# Nanobody design against a Paenibacillus NodB homology domain

The target is a NodB homology domain-containing protein from Paenibacillus.

Target sequence: MLSGFQMIGEYAAKPYAIVGTNPPSSERGSGKKKAYLTFDDGPSRQTKHILRILREKGIKATFFVTGKSSPELQAYYKLILNEGHSLGNHTYSHNYGYIYSSVKAYRKDTEKLNDLLARTAGVRPDIFRFPGGSDNHLSRKAGGRHIMAKIAREMTNIGYRYFDWNVSSTDAAAVTLPKQNILASVRSNSLGKNQIIVLMHDDDHKTTTVEALPDAIDWLKQQGYQFETLSKSSFVFQFLNPPG

Starting nanobody, numbered sequentially along the chain: DVQLVESGGGLVNPGGSLRLSCAASGRISSSDVMGWFRQAPGKEREFVVAIWRGNIIPDAVSLEGRFTISRDNAKNTVYLQINSLRPEDTAVYYCASSESGDDDDFLRNQPYFYWGQGTLVTVSS

Predicted structure:
Amino acid sequence: MLSGFQMIGEYAAKPYAIVGTNPPSSERGSGKKKAYLTFDDGPSRQTKHILRILREKGIKATFFVTGKSSPELQAYYKLILNEGHSLGNHTYSHNYGYIYSSVKAYRKDTEKLNDLLARTAGVRPDIFRFPGGSDNHLSRKAGGRHIMAKIAREMTNIGYRYFDWNVSSTDAAAVTLPKQNILASVRSNSLGKNQIIVLMHDDDHKTTTVEALPDAIDWLKQQGYQFETLSKSSFVFQFLNPPG
Amino acid sequence: DVQLVESGGGLVNPGGSLRLSCAASGRISSSDVMGWFRQAPGKEREFVVAIWRGNIIPDAVSLEGRFTISRDNAKNTVYLQINSLRPEDTAVYYCASSESGDDDDFLRNQPYFYWGQGTLVTVSS
Repeated sequence: MLSGFQMIGEYAAKPYAIVGTNPPSSERGSGKKKAYLTFDDGPSRQTKHILRILREKGIKATFFVTGKSSPELQAYYKLILNEGHSLGNHTYSHNYGYIYSSVKAYRKDTEKLNDLLARTAGVRPDIFRFPGGSDNHLSRKAGGRHIMAKIAREMTNIGYRYFDWNVSSTDAAAVTLPKQNILASVRSNSLGKNQIIVLMHDDDHKTTTVEALPDAIDWLKQQGYQFETLSKSSFVFQFLNPPG
Repeated sequence: DVQLVESGGGLVNPGGSLRLSCAASGRISSSDVMGWFRQAPGKEREFVVAIWRGNIIPDAVSLEGRFTISRDNAKNTVYLQINSLRPEDTAVYYCASSESGDDDDFLRNQPYFYWGQGTLVTVSS
């Protein structure tokens, strides 16, 4: 078949349980079931449809946004907040080669976006999500195998909190993934978890994510989840610091 | 190098169940994708399901809900539980692994670098 190479990253050397049958106890949690819907990469032309659905369902979510230059897209930064959702920083550029080249580059790109959000929406988010997740492999090419740990420490020390996810919608598995795959992923990956952070994307091509969203919300409501937004005081899931 | 060895195939009656295992040798990180494919006689190999960062990546075959993937990192093993077996499930089932990209954005279409030899599942008609 294919000849292969084994890549071993700093992340790969640390054993931890991969959930398929036995999630960590903090994900199973005590108390009420909570769902934190999150949308990466926006705003986009899909943002208005996502906001409409959230409004119709009476729930709030968290948007990890990137830097947009058009006034039309920038208007959504404030609209997201005005409708009661949380904003998080997803870097200005979303450029792996640049943002992961050094701690300084990551901070500069993050602050560039926060400057934009201050001008357009009046906030400087203190929550963020790493492009590709905190355990991504592409950062090694840009800044070496230790760069993610260094960035995570620095950003935490200066007052930020980052969020990964424990429920992937898999909507990024294709440019436009079929709706039924998105729904199946949300259902399958939420099993056995009382606290879930759901990864979805807000992007022009994620039309089926929008189409799946009402059914995903309804199903999660039927499973007893109440919907909340992420903050520095909320439940946190981090690939580099898995819940104990 | 990583070696993948499937087991658990066999002959089963319709409506029965099988649990396939894929034991990996060498280092497999939790961030690597582990997936199952199948190839029925005379047909193209098709993706069934994968697991990545503790999340299940389904596709049309597994959307029926009869297929369940799980992973035991301590044993370096991935499992595929197949329930309510039907004659059309007859195929050679392959385990594969890949280093994923920067998101979950290419898990069905990314090259899998390591493949097992396959295990035959036969469902009598």

All structures and binding effects described here come from computation rather than experiment.

## 1. D104V

With D104V in CDR3, the design underperforms the starting nanobody in silico. The aspartate hydrogen-bonds to target S168 and the backbone of target T170, whereas the valine variant cannot be placed on the target with confidence. Valine has no polar side-chain atoms to accept these bonds, which probably explains the loss. The starting nanobody remains the parent.

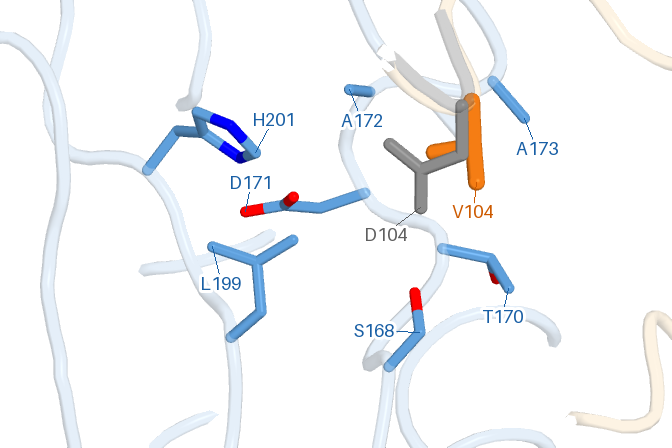
D104V near target S168, T170 and D171, with the old side chain in gray, the new one in orange and target residues in blue. The close-ups each come from a single predicted structure, whose polar contacts are dashed; the description keeps to bonds found in a majority of the models.

## 2. G54R

The CDR2 mutation G54R underperforms the parent in silico and is dropped. The glycine only grazes target I18 and N189, yet arginine leaves the binding mode uncertain. Position 54 lies between the binder's contact residues R53 and N55, so the loop may need glycine's small size or backbone freedom to position them.

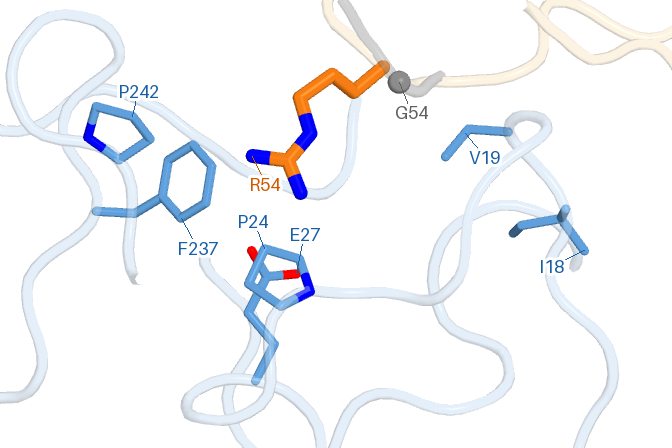
G54R with target I18, V19, P24 and F237.

## 3. D105G

D105G, in CDR3, outperforms the parent in silico. The aspartate packs against target A172, and their backbones share a hydrogen bond. Glycine gives up the packing but keeps the bond, which needs no side chain, and the pose shifts. Added flexibility, or less charge in a run of aspartates, may help the loop settle. D105G becomes the parent.

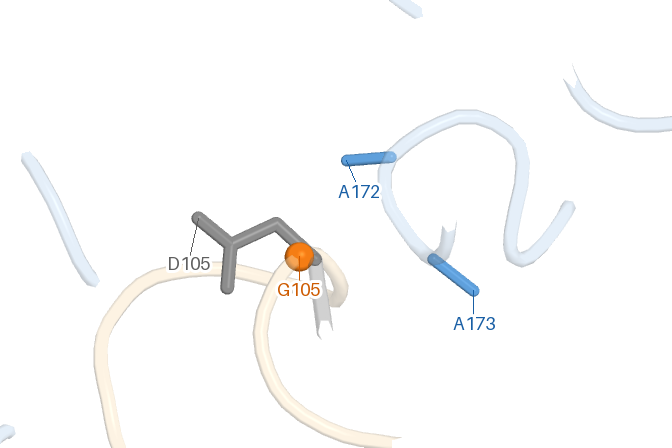
D105G beside target A172 and A173.

## 4. S100L

In silico, S100L in CDR3 performs on a par with the parent. Leucine, like serine, only brushes target H137, so its extra hydrophobic surface finds little to cover. The pose moves: binder D102 loses its hydrogen bond and packing with target Y96, and binder D103 its hydrogen bond to target H201. These contacts appear dispensable here, and the parent is unchanged.

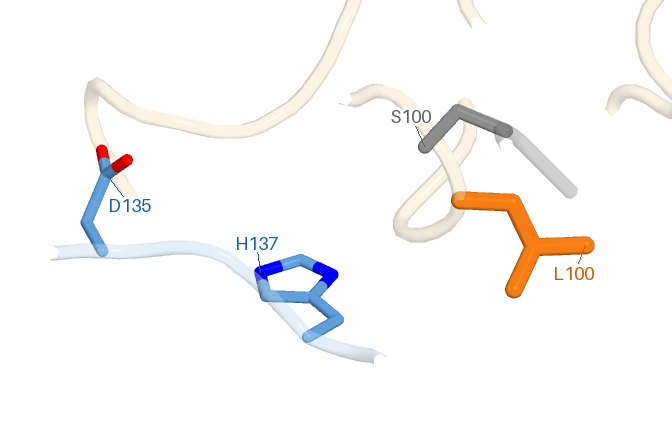
S100L near target D135 and H137.

## 5. D102H

Introducing D102H into CDR3 gives a design that underperforms in silico by a wide margin. The aspartate hydrogen-bonds to target Y96 and packs against it and target L138; with histidine, no reliable complex emerges. Since design 4 loses the Y96 contacts at no evident cost, the trouble may lie in the bulkier ring or the missing negative charge. D102 stays.

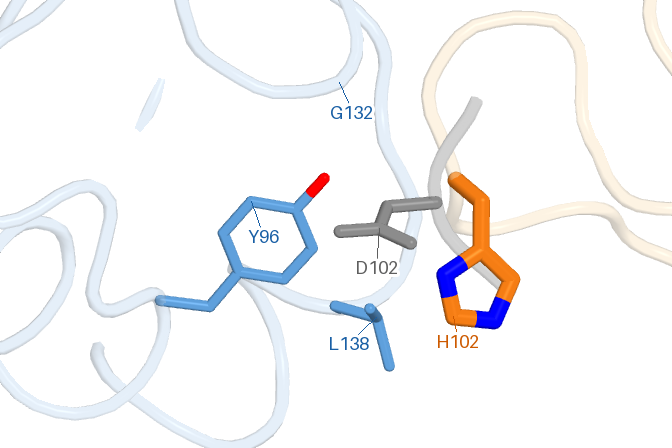
D102H with target Y96, G132 and L138.

## 6. P58Y

The design carrying P58Y in CDR2 underperforms the parent in silico. Proline sits lightly against target N181, A184 and S185. Tyrosine packs on target I8, A184 and S188, hydrogen-bonds to S188 and uses its backbone to bond to N181.

In the shifted pose, the binder's I56 backbone bonds to target S185. Binder D103 packs on target G132 and reaches target H201 through its backbone instead of its side chain. The richer contacts do not account for the result, though proline's rigidity may help shape the loop. The mutation is set aside.

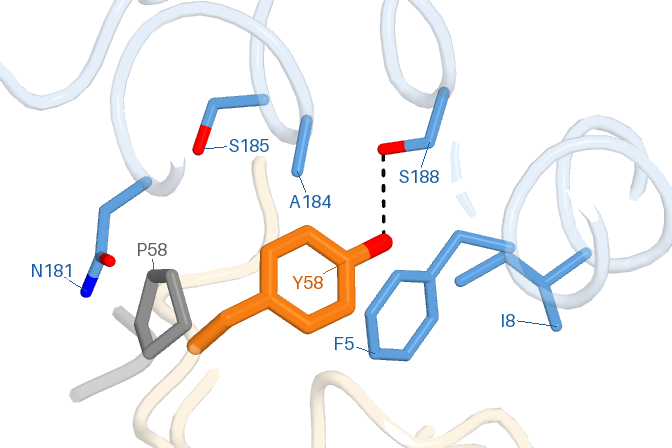
P58Y with target I8, N181, A184, S185 and S188.

## 7. S31K

S31K, a CDR1 mutation, underperforms in silico and is not kept. Serine packs on target D135 and hydrogen-bonds to target H137. Lysine retains only the packing and forms no salt bridge with D135. The pose also changes, breaking the bond between binder D102 and target Y96. A short hydroxyl side chain seems to suit H137 better than a long, positive one.

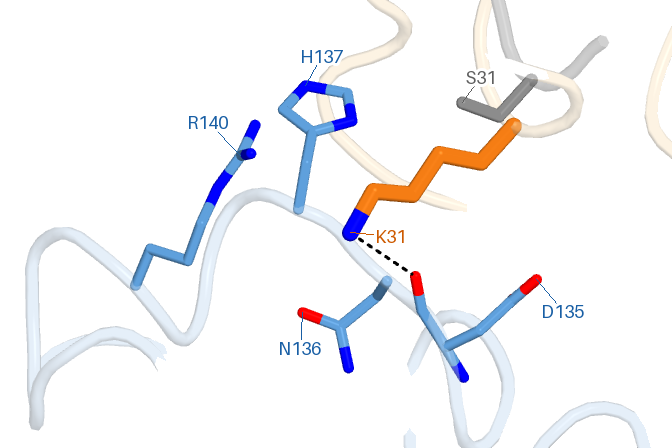
S31K with target D135, N136, H137 and R140.

## 8. G101S

With G101S in CDR3, in silico performance is essentially unchanged. Glycine makes glancing contact with target L138, and serine has no consistent partner. As the pose adjusts, binder D103 escapes a close approach to the like-charged target D40 but loses its hydrogen bond to target H201. These effects may cancel. The parent keeps G101.

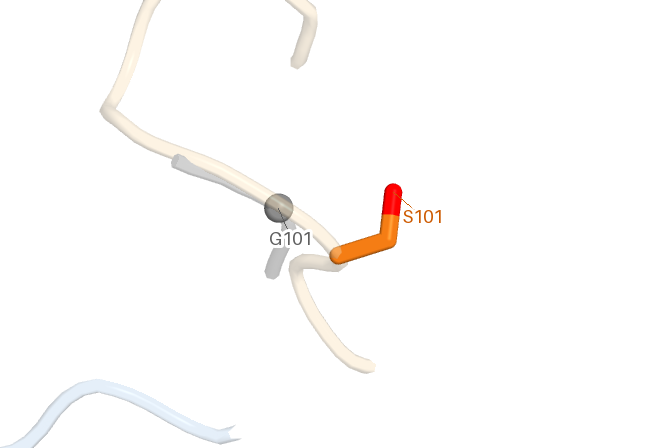
G101S, with no target residue close enough to be drawn.

## 9. N55Y

The CDR2 mutation N55Y heavily underperforms the parent in silico. Asparagine packs against target V167, S168 and N189, hydrogen-bonding to N189 and the S168 backbone. The tyrosine variant has no dependable pose. A compact amide can satisfy nearby polar groups in a tight space, where an aromatic ring probably cannot fit. N55 is retained.

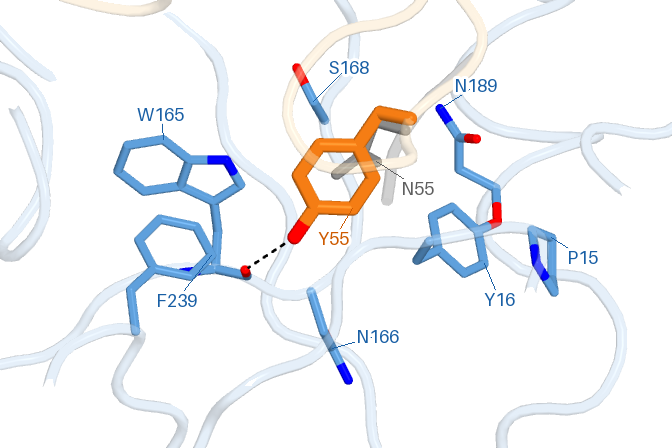
N55Y with target W165, N166, S168 and N189.

## 10. R53A

R53A in CDR2 falls far short, underperforming the parent in silico. Arginine forms a salt bridge with target D135, hydrogen-bonds to the backbone of target G132 and packs on target F239. Alanine lacks the charge and reach for this, and the model no longer settles on a trustworthy pose. R53 looks like an anchor and stays in place.

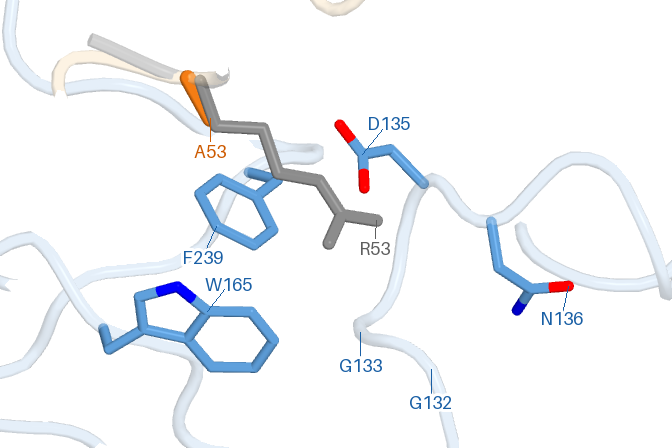
R53A laid onto the parent's pose, with target G132, D135, W165 and F239.

## 11. D59Y

Mutating CDR2 with D59Y yields a design that underperforms in silico. The aspartate hydrogen-bonds to target N181, while tyrosine leaves the arrangement of the complex in doubt. A short carboxylate is a natural partner for an asparagine amide, and tyrosine's hydroxyl may sit too far out to replace it. The parent still carries only D105G.

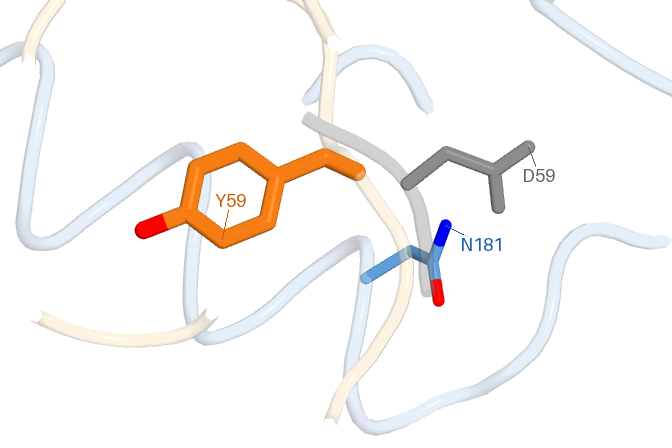
D59Y laid onto the parent's pose, beside target N181.

## 12. W52E

W52E in CDR2 outperforms the parent in silico. Neither tryptophan nor glutamate makes lasting contact with the target, so the effect is probably indirect, perhaps through the shape of the loop. In the new pose, the binder's P58 backbone gains a hydrogen bond to target N181. Binder N55 loses its bond to target N189, and binder D102 loses its bond to target Y96 and its packing on L138. This exchange does not clearly explain the gain. The new parent is W52E/D105G.

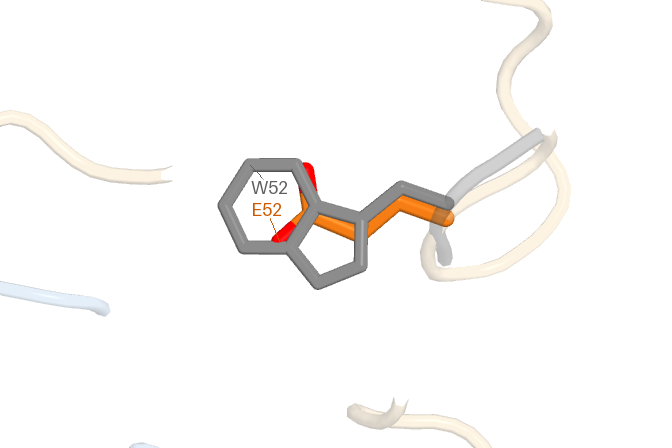
W52E, with no target residue near enough to be shown.

## 13. N109A

Adding N109A in CDR3 produces a design that outperforms the parent in silico. Position 109 has no stable target contact before or after. The pose shifts, however, and binder F106 gains a backbone-to-backbone hydrogen bond with target A173. The smaller residue may let CDR3 lie more favorably along this target loop. W52E/D105G/N109A becomes the parent.

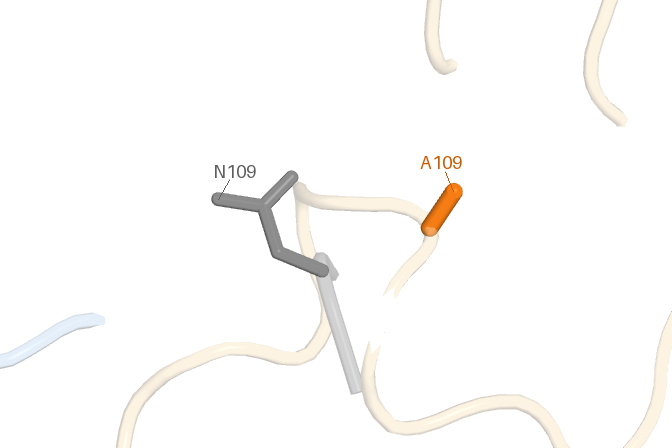
N109A, with no target residue within drawing range.

## 14. R53S

In silico, R53S in CDR2 greatly underperforms the parent and is discarded. Here arginine bonds to the target's G132 backbone, pairs with D135 and packs on W165 and F239. Serine keeps only the F239 packing. The pose moves, and binder S29 and S31 lose their hydrogen bonds to target H137. Together with R53A, this suggests that small side chains cannot replace arginine's length and charge, which may also help hold CDR1 against the target.

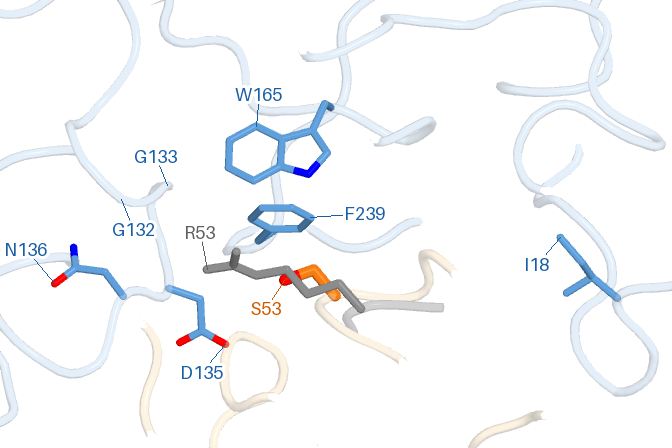
R53S with target G132, D135, W165 and F239.

## 15. S30W

The CDR1 mutation S30W roughly matches the parent in silico. Serine skims target Y16 and D135; after a shift in pose, tryptophan skims target D135 and F239. The large ring seems tolerated but finds no real packing, and it is not carried forward.

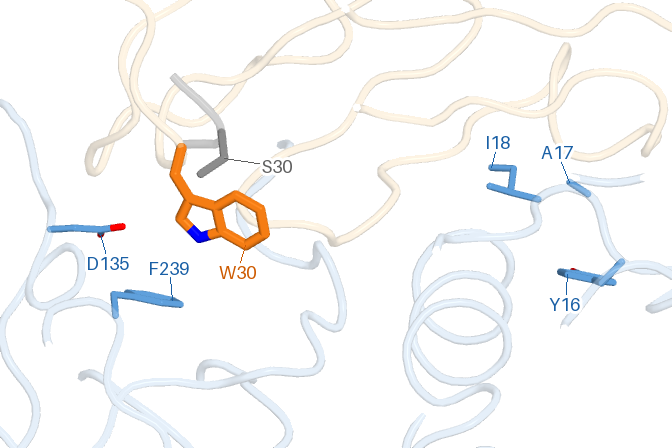
S30W with target Y16, I18, D135 and F239.

## The best design and what the target wants

The best design is W52E/D105G/N109A. It far outperforms the starting nanobody in silico, and its interface is predicted with confidence.

Final sequence: DVQLVESGGGLVNPGGSLRLSCAASGRISSSDVMGWFRQAPGKEREFVVAIERGNIIPDAVSLEGRFTISRDNAKNTVYLQINSLRPEDTAVYYCASSESGDDDGFLRAQPYFYWGQGTLVTVSS

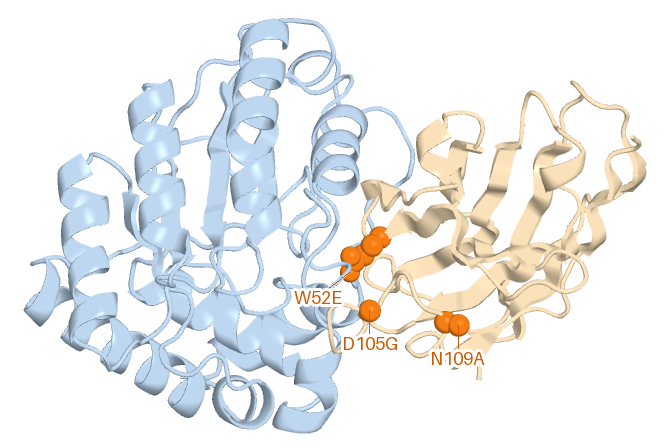
The final complex, with the target in pale blue, the binder in pale orange and side chains that differ from the start as orange spheres.

The predictions favor an interface anchored by CDR2. Binder position 53 calls for a long, positive side chain: arginine pairs with target D135, bonds to the G132 backbone and packs on W165 and F239. Glycine is preferred to arginine at binder position 54, and the compact amide of N55 fits against target V167, S168 and N189. Binder I57 packs on target T170, the I56 backbone bonds to target N189, and the P58 backbone and D59 carboxylate bond to target N181.

In CDR1, the models favor short polar side chains around target H137, which hydrogen-bonds to binder S29, S31 and D32. Of these, only S31 is tested by mutation.

In CDR3, aspartate is favored over the alternatives tried at 102 and 104, although D102 is not among the final contacts. Binder D104 ends up packing on target A174 and V175 and forming a salt bridge with K206. The binder's F106 backbone bonds to target A173, and L107 supplies hydrophobic packing against target A173 and L177.

The predictions argue against shortening R53, placing aromatic rings at 55, 58, 59 or 102, and introducing lysine at 31 or valine at 104. Larger side chains at 30, 100 and 101 bring no clear benefit. The computed gains come from smaller residues at 52, 105 and 109, none of which makes a new side-chain contact. They appear to help by changing how the loops sit while the anchoring residues are preserved.